# Side chain by side chain: a minibinder for a restriction endonuclease

The target is a restriction endonuclease from Bacillota, possibly just one domain of it: MSGDYGIDVIARRKGLTIGIQAKRYSDKVPNKAVQEVIAGIAYYKLDQGLVITNNYFTKQAQNQAKGTNVLLWDRDMLQQKLHEMYGNIENY

The starting design is a 79-residue minibinder: MYVVEFAGGLILVMMALILKVLAPPGEFPPEAERFKKKLKKMLKKETDPEKRQEILVALAILNEHEEEAKEEAEAAAKQ

In silico complex, binder last:
């Protein structure tokens, strides 16, 4: 049983809430991981979910997230975001 | 699990999370160490409570990552 539903960070901004799960997987992320975040969103009454991973999502996981308020960021997306963020961090 | 309020973006917290996830198992890479040092420098200058909170959460994530990497490296060395 997952006491935090795999959610590492809950962020709040002007009434909007996002639950973020950050997990390392040695294989593709299965739909069960997405189901866990969906349950956490309901439990914590959050507006949005985000799963980030060093791997890729299975087709089933992608299908599970469709039509939900859960966004999926795979390894390619994380690398793109990291590049974008380097510029911003360097100016701080 | 961390809870953070923010007025702007979550760049620092997201950067910490992404560095943790992308890091090879058992490693706290030089990039993560440089970011940790930059956050400490920023914290000394920052006076806005919400920005300070974001910096502190990002640092907490990096410190936890560093400890986990040490544990993973020790476990691998026993194999």
């Amino acid at each position: 049983m997952s006491g935090d539903y795999g959610i590492d960070v809950i962020a709040r901004r002007k009434g909007l809430t996002i639950g973020i799960q950050a997990k390392r997987y040695s294989d593709k992320v299965p739909n069960k991981a997405v189901q866990e975040v969906i349950a956490g969103i309901a439990y914590y009454k959050l507006d949005q979910g985000l799963v980030i991973t060093n791997n890729y999502f299975t087709k089933q996981a992608q299908n599970q997230a469709k039509g939900t308020n859960v966004l999926l960021w795979d390894r390619d997306m994380l690398q793109q975001k990291l590049h974008e963020m380097y510029g911003n961090i360097e100016n701080y | 699990m961390y809870v953070v309020e923010f007025a702007g973006g979550l760049i620092l917290v997201m950067m910490a999370l992404i560095l943790k996830v992308l890091a090879p198992p058992g490693e706290f890479p030089p990039e993560a160490e440089r970011f940790k040092k930059k956050l400490k420098k920023m914290l000394k200058k920052e006076t806005d409570p919400e920005k300070r909170q974001e910096i502190l959460v990002a640092l907490a994530i990096l410190n936890e990552h560093e400890e986990e990497a040490k544990e993973e490296a020790e476990a691998a060395a026993k194999q």

The binder's first strand pairs with a target strand running from Asp8 to Arg13. Its first helix lies across a largely hydrophobic surface that includes the target's Val9, Ile20, Ala22, Trp73, Leu78, Leu82 and Met85, while its second helix reaches the target's Ile89 and Tyr92.

All structures and outcomes here are predictions from a model, untested in the lab. Each mutation is made in the binder, on the best design so far, and judged against that design.

1. Q: What does Val21Tyr do in the first helix?

A: Predicted affinity falls sharply. Val21 sits among the target's Ala22, Ile52, Thr53, Asn54 and Leu78, and with tyrosine there the model cannot place the binder with any certainty. The likely reading is that a space suited to a small, branched side chain has no room for a phenol ring.

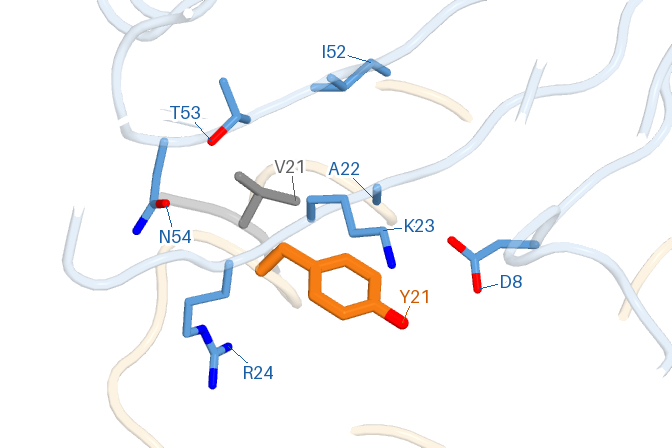
Val21Tyr near the target's Ala22, Ile52, Thr53 and Asn54, with the old side chain in gray, the new one in orange and target residues in blue. Throughout, dashed lines are the polar contacts of just the one model drawn; the text goes by what most predictions agree on, which may be fewer bonds.

2. Q: How does Phe6Met fare in the first strand?

A: Predicted affinity holds about steady. Phe6 lies against the target's Ala11, Arg12 and Arg13. Methionine keeps the Ala11 contact and the backbone hydrogen bond to Arg12, while the binder's Met14 picks up the target's Ile52. The ring's contact with the arginines appears dispensable.

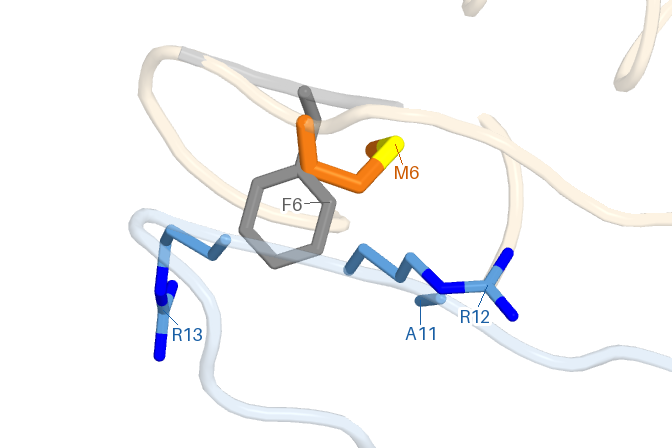
Phe6Met beside the target's Ala11, Arg12 and Arg13.

3. Q: What comes of Val4Ile, in the same strand?

A: There is little change in predicted affinity. Both residues are beta-branched, a shape that suits strands, and both make backbone hydrogen bonds with the target's Ile10 and Arg12. Isoleucine loses the Ala11 contact, and the binder's Leu17 loses the target's Ile20, at no clear cost.

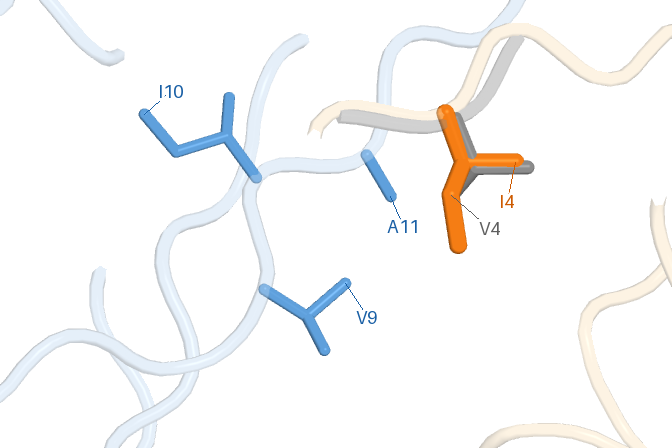
Val4Ile with the target's Val9, Ile10 and Ala11.

4. Q: What about Ile11Val, early in the first helix?

A: Predicted affinity stays level. Ile11 touches the target's Met85, Asn88 and Ile89, whereas the shorter valine reaches only Met85. The other contacts probably contribute little.

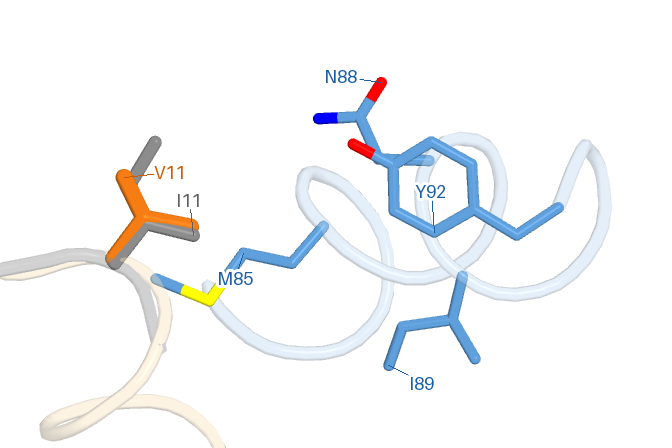
Ile11Val near the target's Met85, Asn88 and Ile89.

5. Q: How does the second helix respond to Phe35Tyr?

A: The mutation leaves predicted affinity about where it was. Either ring rests against the target's Ile89, and the added hydroxyl finds no hydrogen-bond partner on the target. A new contact between the binder's Met14 and the target's Ile20 brings no evident benefit.

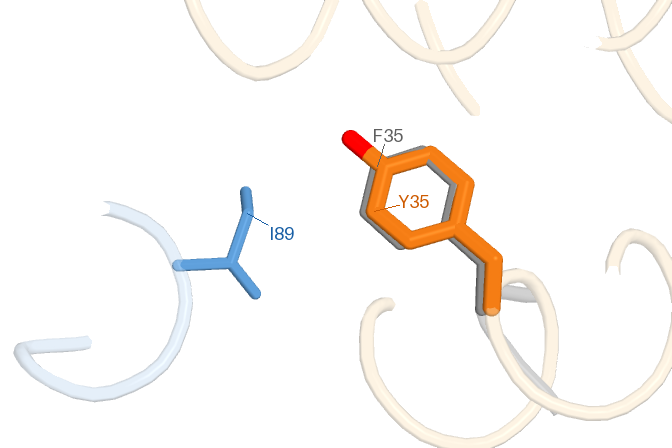
Phe35Tyr next to the target's Ile89.

6. Q: What happens with Met15His?

A: Predicted affinity hardly moves. From the first helix, histidine meets the same target residues as methionine: Leu82, Met85, Tyr86 and Ile89. The binder's Met14 also gains the target's Ile52. Position 15 seems to accept a more polar side chain that covers the same patch.

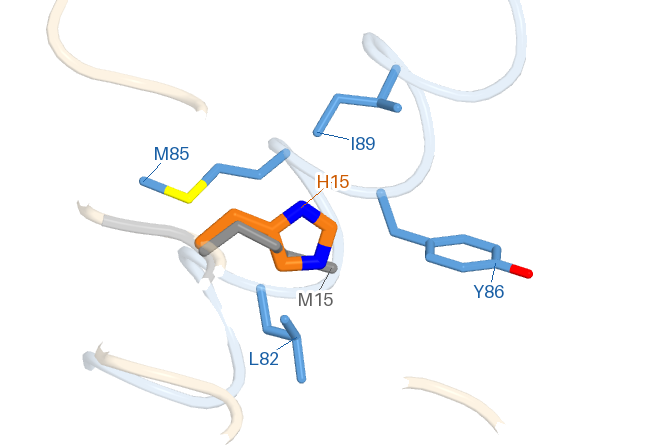
Met15His against the target's Leu82, Met85, Tyr86 and Ile89.

7. Q: And Leu17His, further along that helix?

A: Predicted affinity falls steeply. Leu17 nestles against the target's Val9, Ile20 and Ala22, while histidine keeps Val9 and trades the others for Asp8. The binder's Met14 gains Ile20, but its Met1 loses the target's Ile7 and its Lys38 loses a hydrogen bond to the backbone of Ile89. A flat, polar ring is probably a poor match for this aliphatic patch.

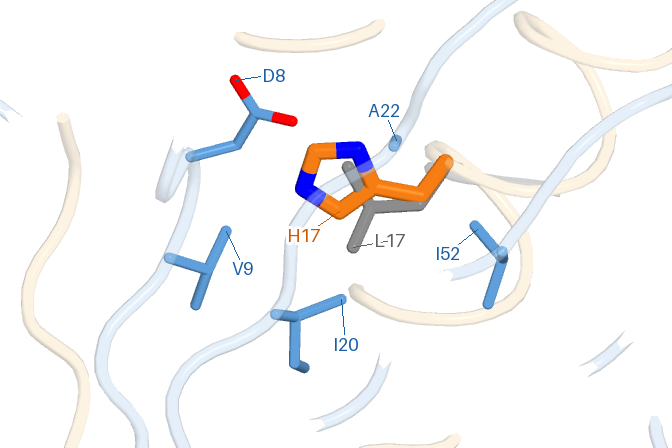
Leu17His among the target's Asp8, Val9, Ile20 and Ala22.

8. Q: What is the effect of Pro24Glu, in the loop after the first helix?

A: Predicted affinity is essentially unchanged. Glutamate could in principle form a salt bridge with the target's Arg24, but like proline it only grazes that residue. Nearby, the binder's Leu22 exchanges contact with the target's Asn54 for Gln79.

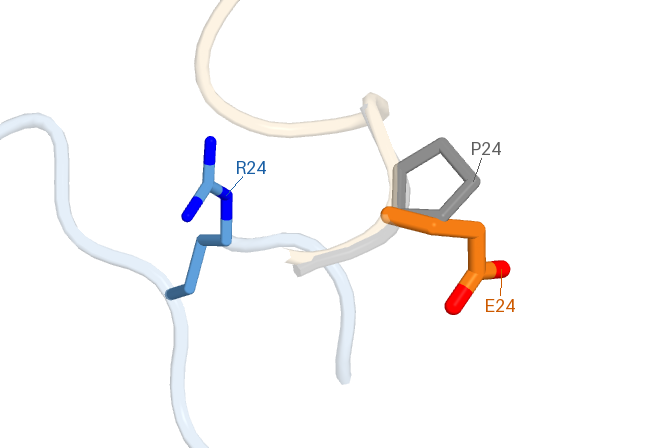
Pro24Glu near the target's Arg24.

9. Q: How does Leu17Val compare?

A: Predicted affinity falls. Valine only brushes the target's Val9, Ala22 and Ile52, and the binder's Met14 loses the target's Trp73. Since histidine also fares poorly here, the position seems to need leucine's reach and shape as well as its hydrophobic character.

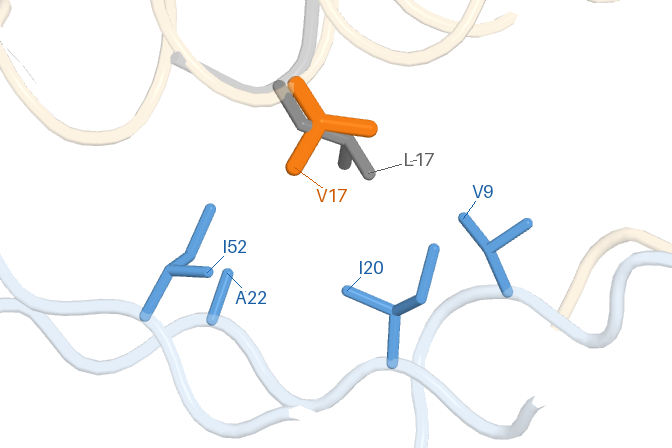
Leu17Val with the target's Val9, Ile20, Ala22 and Ile52.

10. Q: What does Leu22Phe do at the end of the first helix?

A: The model predicts a fall in affinity. Phenylalanine keeps leucine's target partners, Asn54, Arg75 and Leu78. However, the binder's Leu19 loses the target's Leu82 and its Val21 loses Leu78, although Met14 gains Ile52. The larger ring may prop this end of the helix away from the surface.

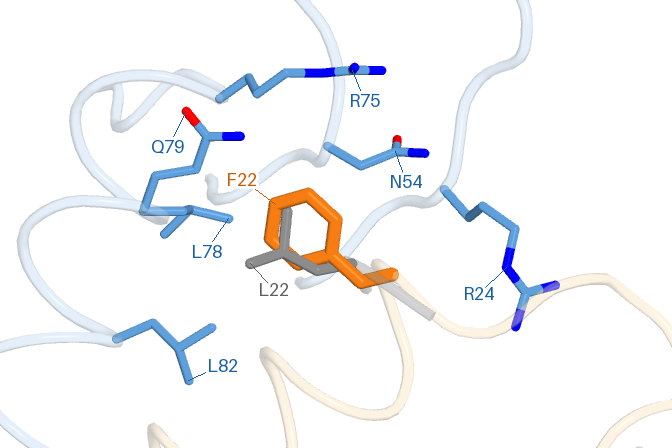
Leu22Phe beside the target's Asn54, Arg75, Leu78 and Leu82.

11. Q: Where does Met14Trp lead?

A: To a large fall in predicted affinity. Met14 extends from the first helix to the target's Trp73 and Met85, but the tryptophan design yields no reliable model of the complex. A slim, flexible side chain can presumably adapt to this space in a way that a rigid indole cannot.

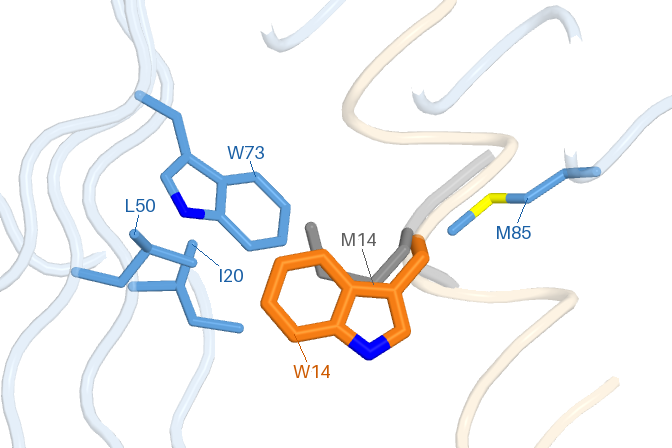
Met14Trp near the target's Ile20, Leu50, Trp73 and Met85.

12. Q: What is the result of Leu17Tyr?

A: Predicted affinity falls. Of leucine's target partners, tyrosine keeps only Val9. The binder's Met14 gains Ile20, but its Val4, Val13 and Val21 lose the target's Ala11, Val9 and Ala22, respectively. Histidine, valine and tyrosine all give up close contact with Ile20 and Ala22, which suggests that leucine's fit there is what matters.

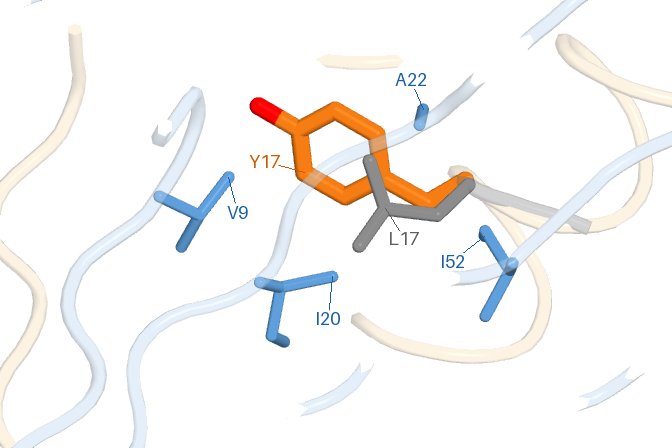
Leu17Tyr with the target's Val9, Ile20 and Ala22.

13. Q: How does the first strand take Tyr2Leu?

A: Predicted affinity is much the same. Tyr2 engages the target's Asp8 and Ile10 through backbone hydrogen bonds, and leucine makes them too. The main chain appears to do the work at this position.

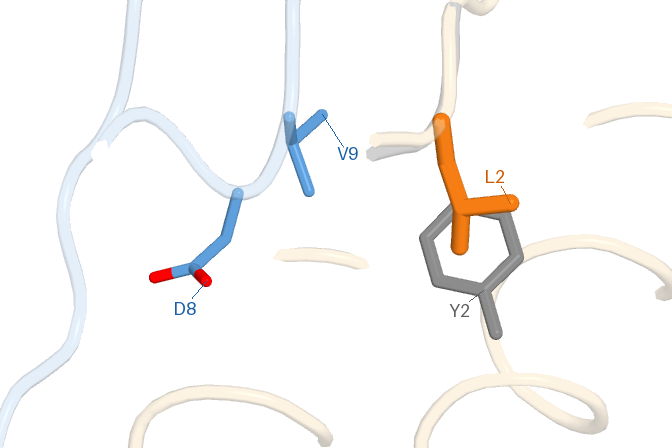
Tyr2Leu alongside the target's Asp8 and Val9.

14. Q: What follows from Glu5Arg, also in the first strand?

A: Predicted affinity rises, and this becomes the best design so far. Glu5 lies against the target's Arg12, which the new arginine only skims. The contacts do not explain the gain, and simple charge pairing would have favored glutamate. Glu5Arg is carried forward.

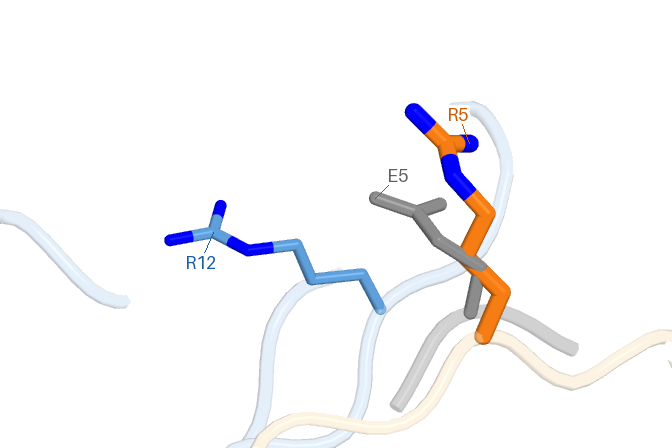
Glu5Arg next to the target's Arg12.

15. Q: What does Leu19Trp do in the first helix?

A: Relative to the Glu5Arg design, predicted affinity falls. Tryptophan keeps leucine's contact with the target's Leu82 and adds a hydrogen bond to Tyr86, so the contacts do not account for the loss. An extra hydrogen bond does not guarantee a better prediction.

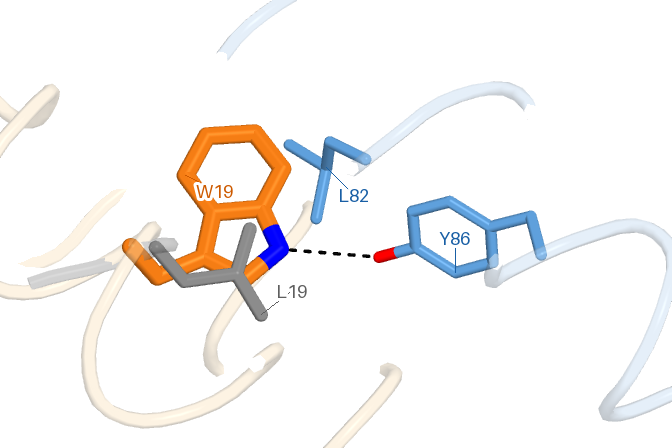
Leu19Trp near the target's Leu82 and Tyr86.

16. Q: How does Val3Phe turn out?

A: A fall in predicted affinity follows. Val3, in the first strand, lightly touches the target's Ile10 and Arg12, while phenylalanine finds no consistent partner. The binder's Met1, Val4 and Phe6 also lose side-chain packing with the target's Asp8, Ala11 and Arg12, respectively. The bulky ring may unsettle the whole strand.

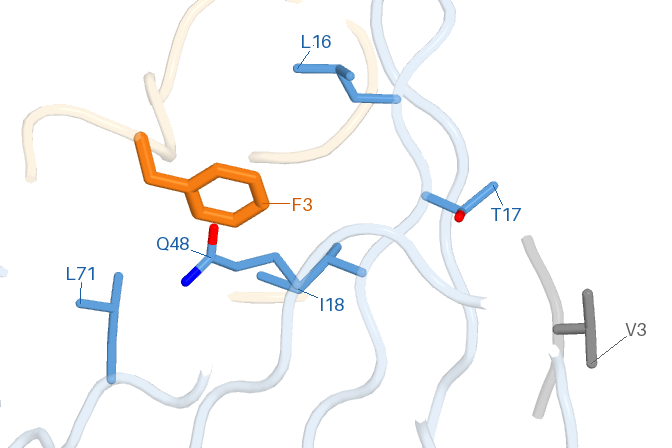
Val3Phe with the target's Leu16, Thr17, Ile18, Gln48 and Leu71, the old binder laid onto the new pose.

17. Q: What happens with Leu12Glu, in the first helix?

A: Predicted affinity rises, so Leu12Glu joins Glu5Arg in the best design so far. Leu12 touches the target's Tyr92, but glutamate makes no lasting contact with the target. The binder's Ile11 also loses the target's Asn88, and its Met42 loses Tyr92. Lost contacts alone cannot explain a gain, though a charged side chain may be more comfortable facing solvent at this edge.

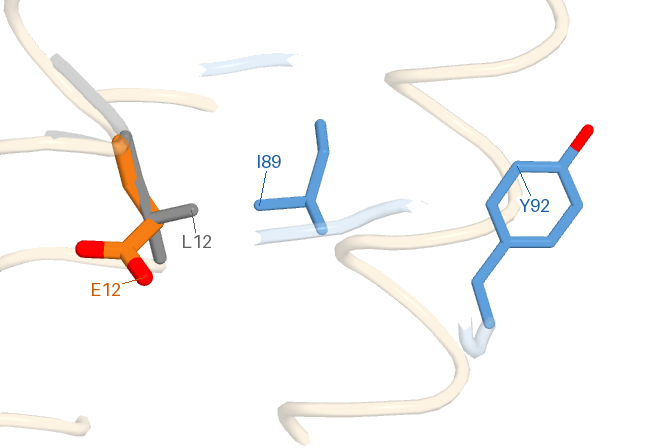
Leu12Glu near the target's Ile89 and Tyr92.

18. Q: What does Met1Trp do at the binder's N-terminus?

A: Predicted affinity falls a long way. Met1 tucks against the target's Ile7, Asp8, Ile10 and Tyr44, whereas tryptophan settles against nothing on the target. The binder's Tyr2 loses its backbone hydrogen bonds to Asp8 and Ile10, and Val4 loses its bond to Ile10. Methionine probably anchors the start of the strand pairing in a space that tryptophan does not fit.

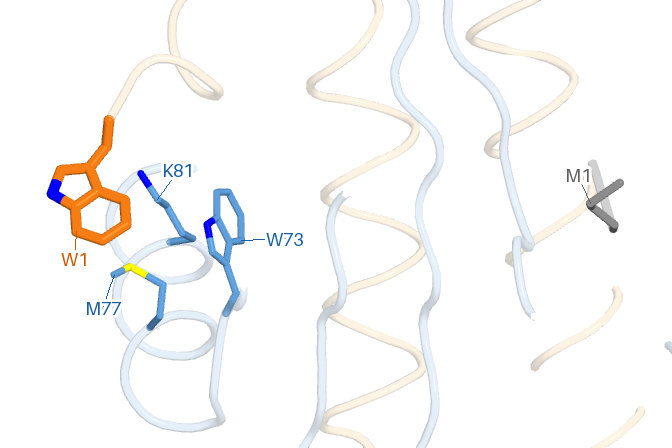
Met1Trp with the target's Trp73, Met77 and Lys81, the old binder laid onto the new pose.

The best design overall carries Glu5Arg and Leu12Glu: MYVVRFAGGLIEVMMALILKVLAPPGEFPPEAERFKKKLKKMLKKETDPEKRQEILVALAILNEHEEEAKEEAEAAAKQ

Its predicted affinity is far higher than that of the starting design, and its interface is modelled with confidence. It keeps the strand pairing and the central helix packing. New interactions include backbone hydrogen bonds from the binder's Ala7 and Lys20 to the target's Arg13 and Arg24, respectively, and a salt bridge between the binder's Glu72 and the target's Arg24.

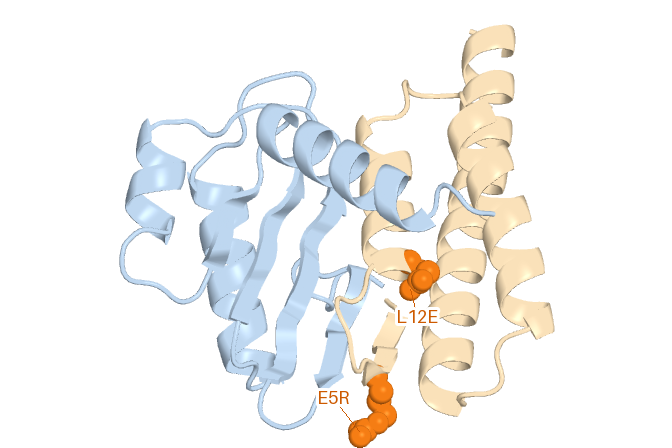
The whole final complex, with the target in pale blue, the binder in pale orange and the side chains that differ from the start as orange spheres.

So what does this target want from a binder? The predictions favor a strand that pairs through binder positions 2, 4 and 6 with the backbone of the target's Asp8, Ile10 and Arg12. They prefer a flexible methionine at position 1 and a small valine at position 3.

In the first helix, they favor closely fitted, non-aromatic hydrophobic side chains: Met14 against the target's Trp73, Leu17 against Val9, Ile20 and Ala22, Leu19 against Leu82, Val21 by Ile52, and Leu22 by Leu78. Binder positions 2, 4, 6, 11, 15, 24 and 35 tolerate the substitutions tried. Arginine is favored at position 5 and glutamate at position 12, although neither makes a firm contact with the target.

The predictions argue against large aromatic rings at binder positions 1, 3, 14, 17, 19, 21 and 22, and against making Leu17 shorter or more polar.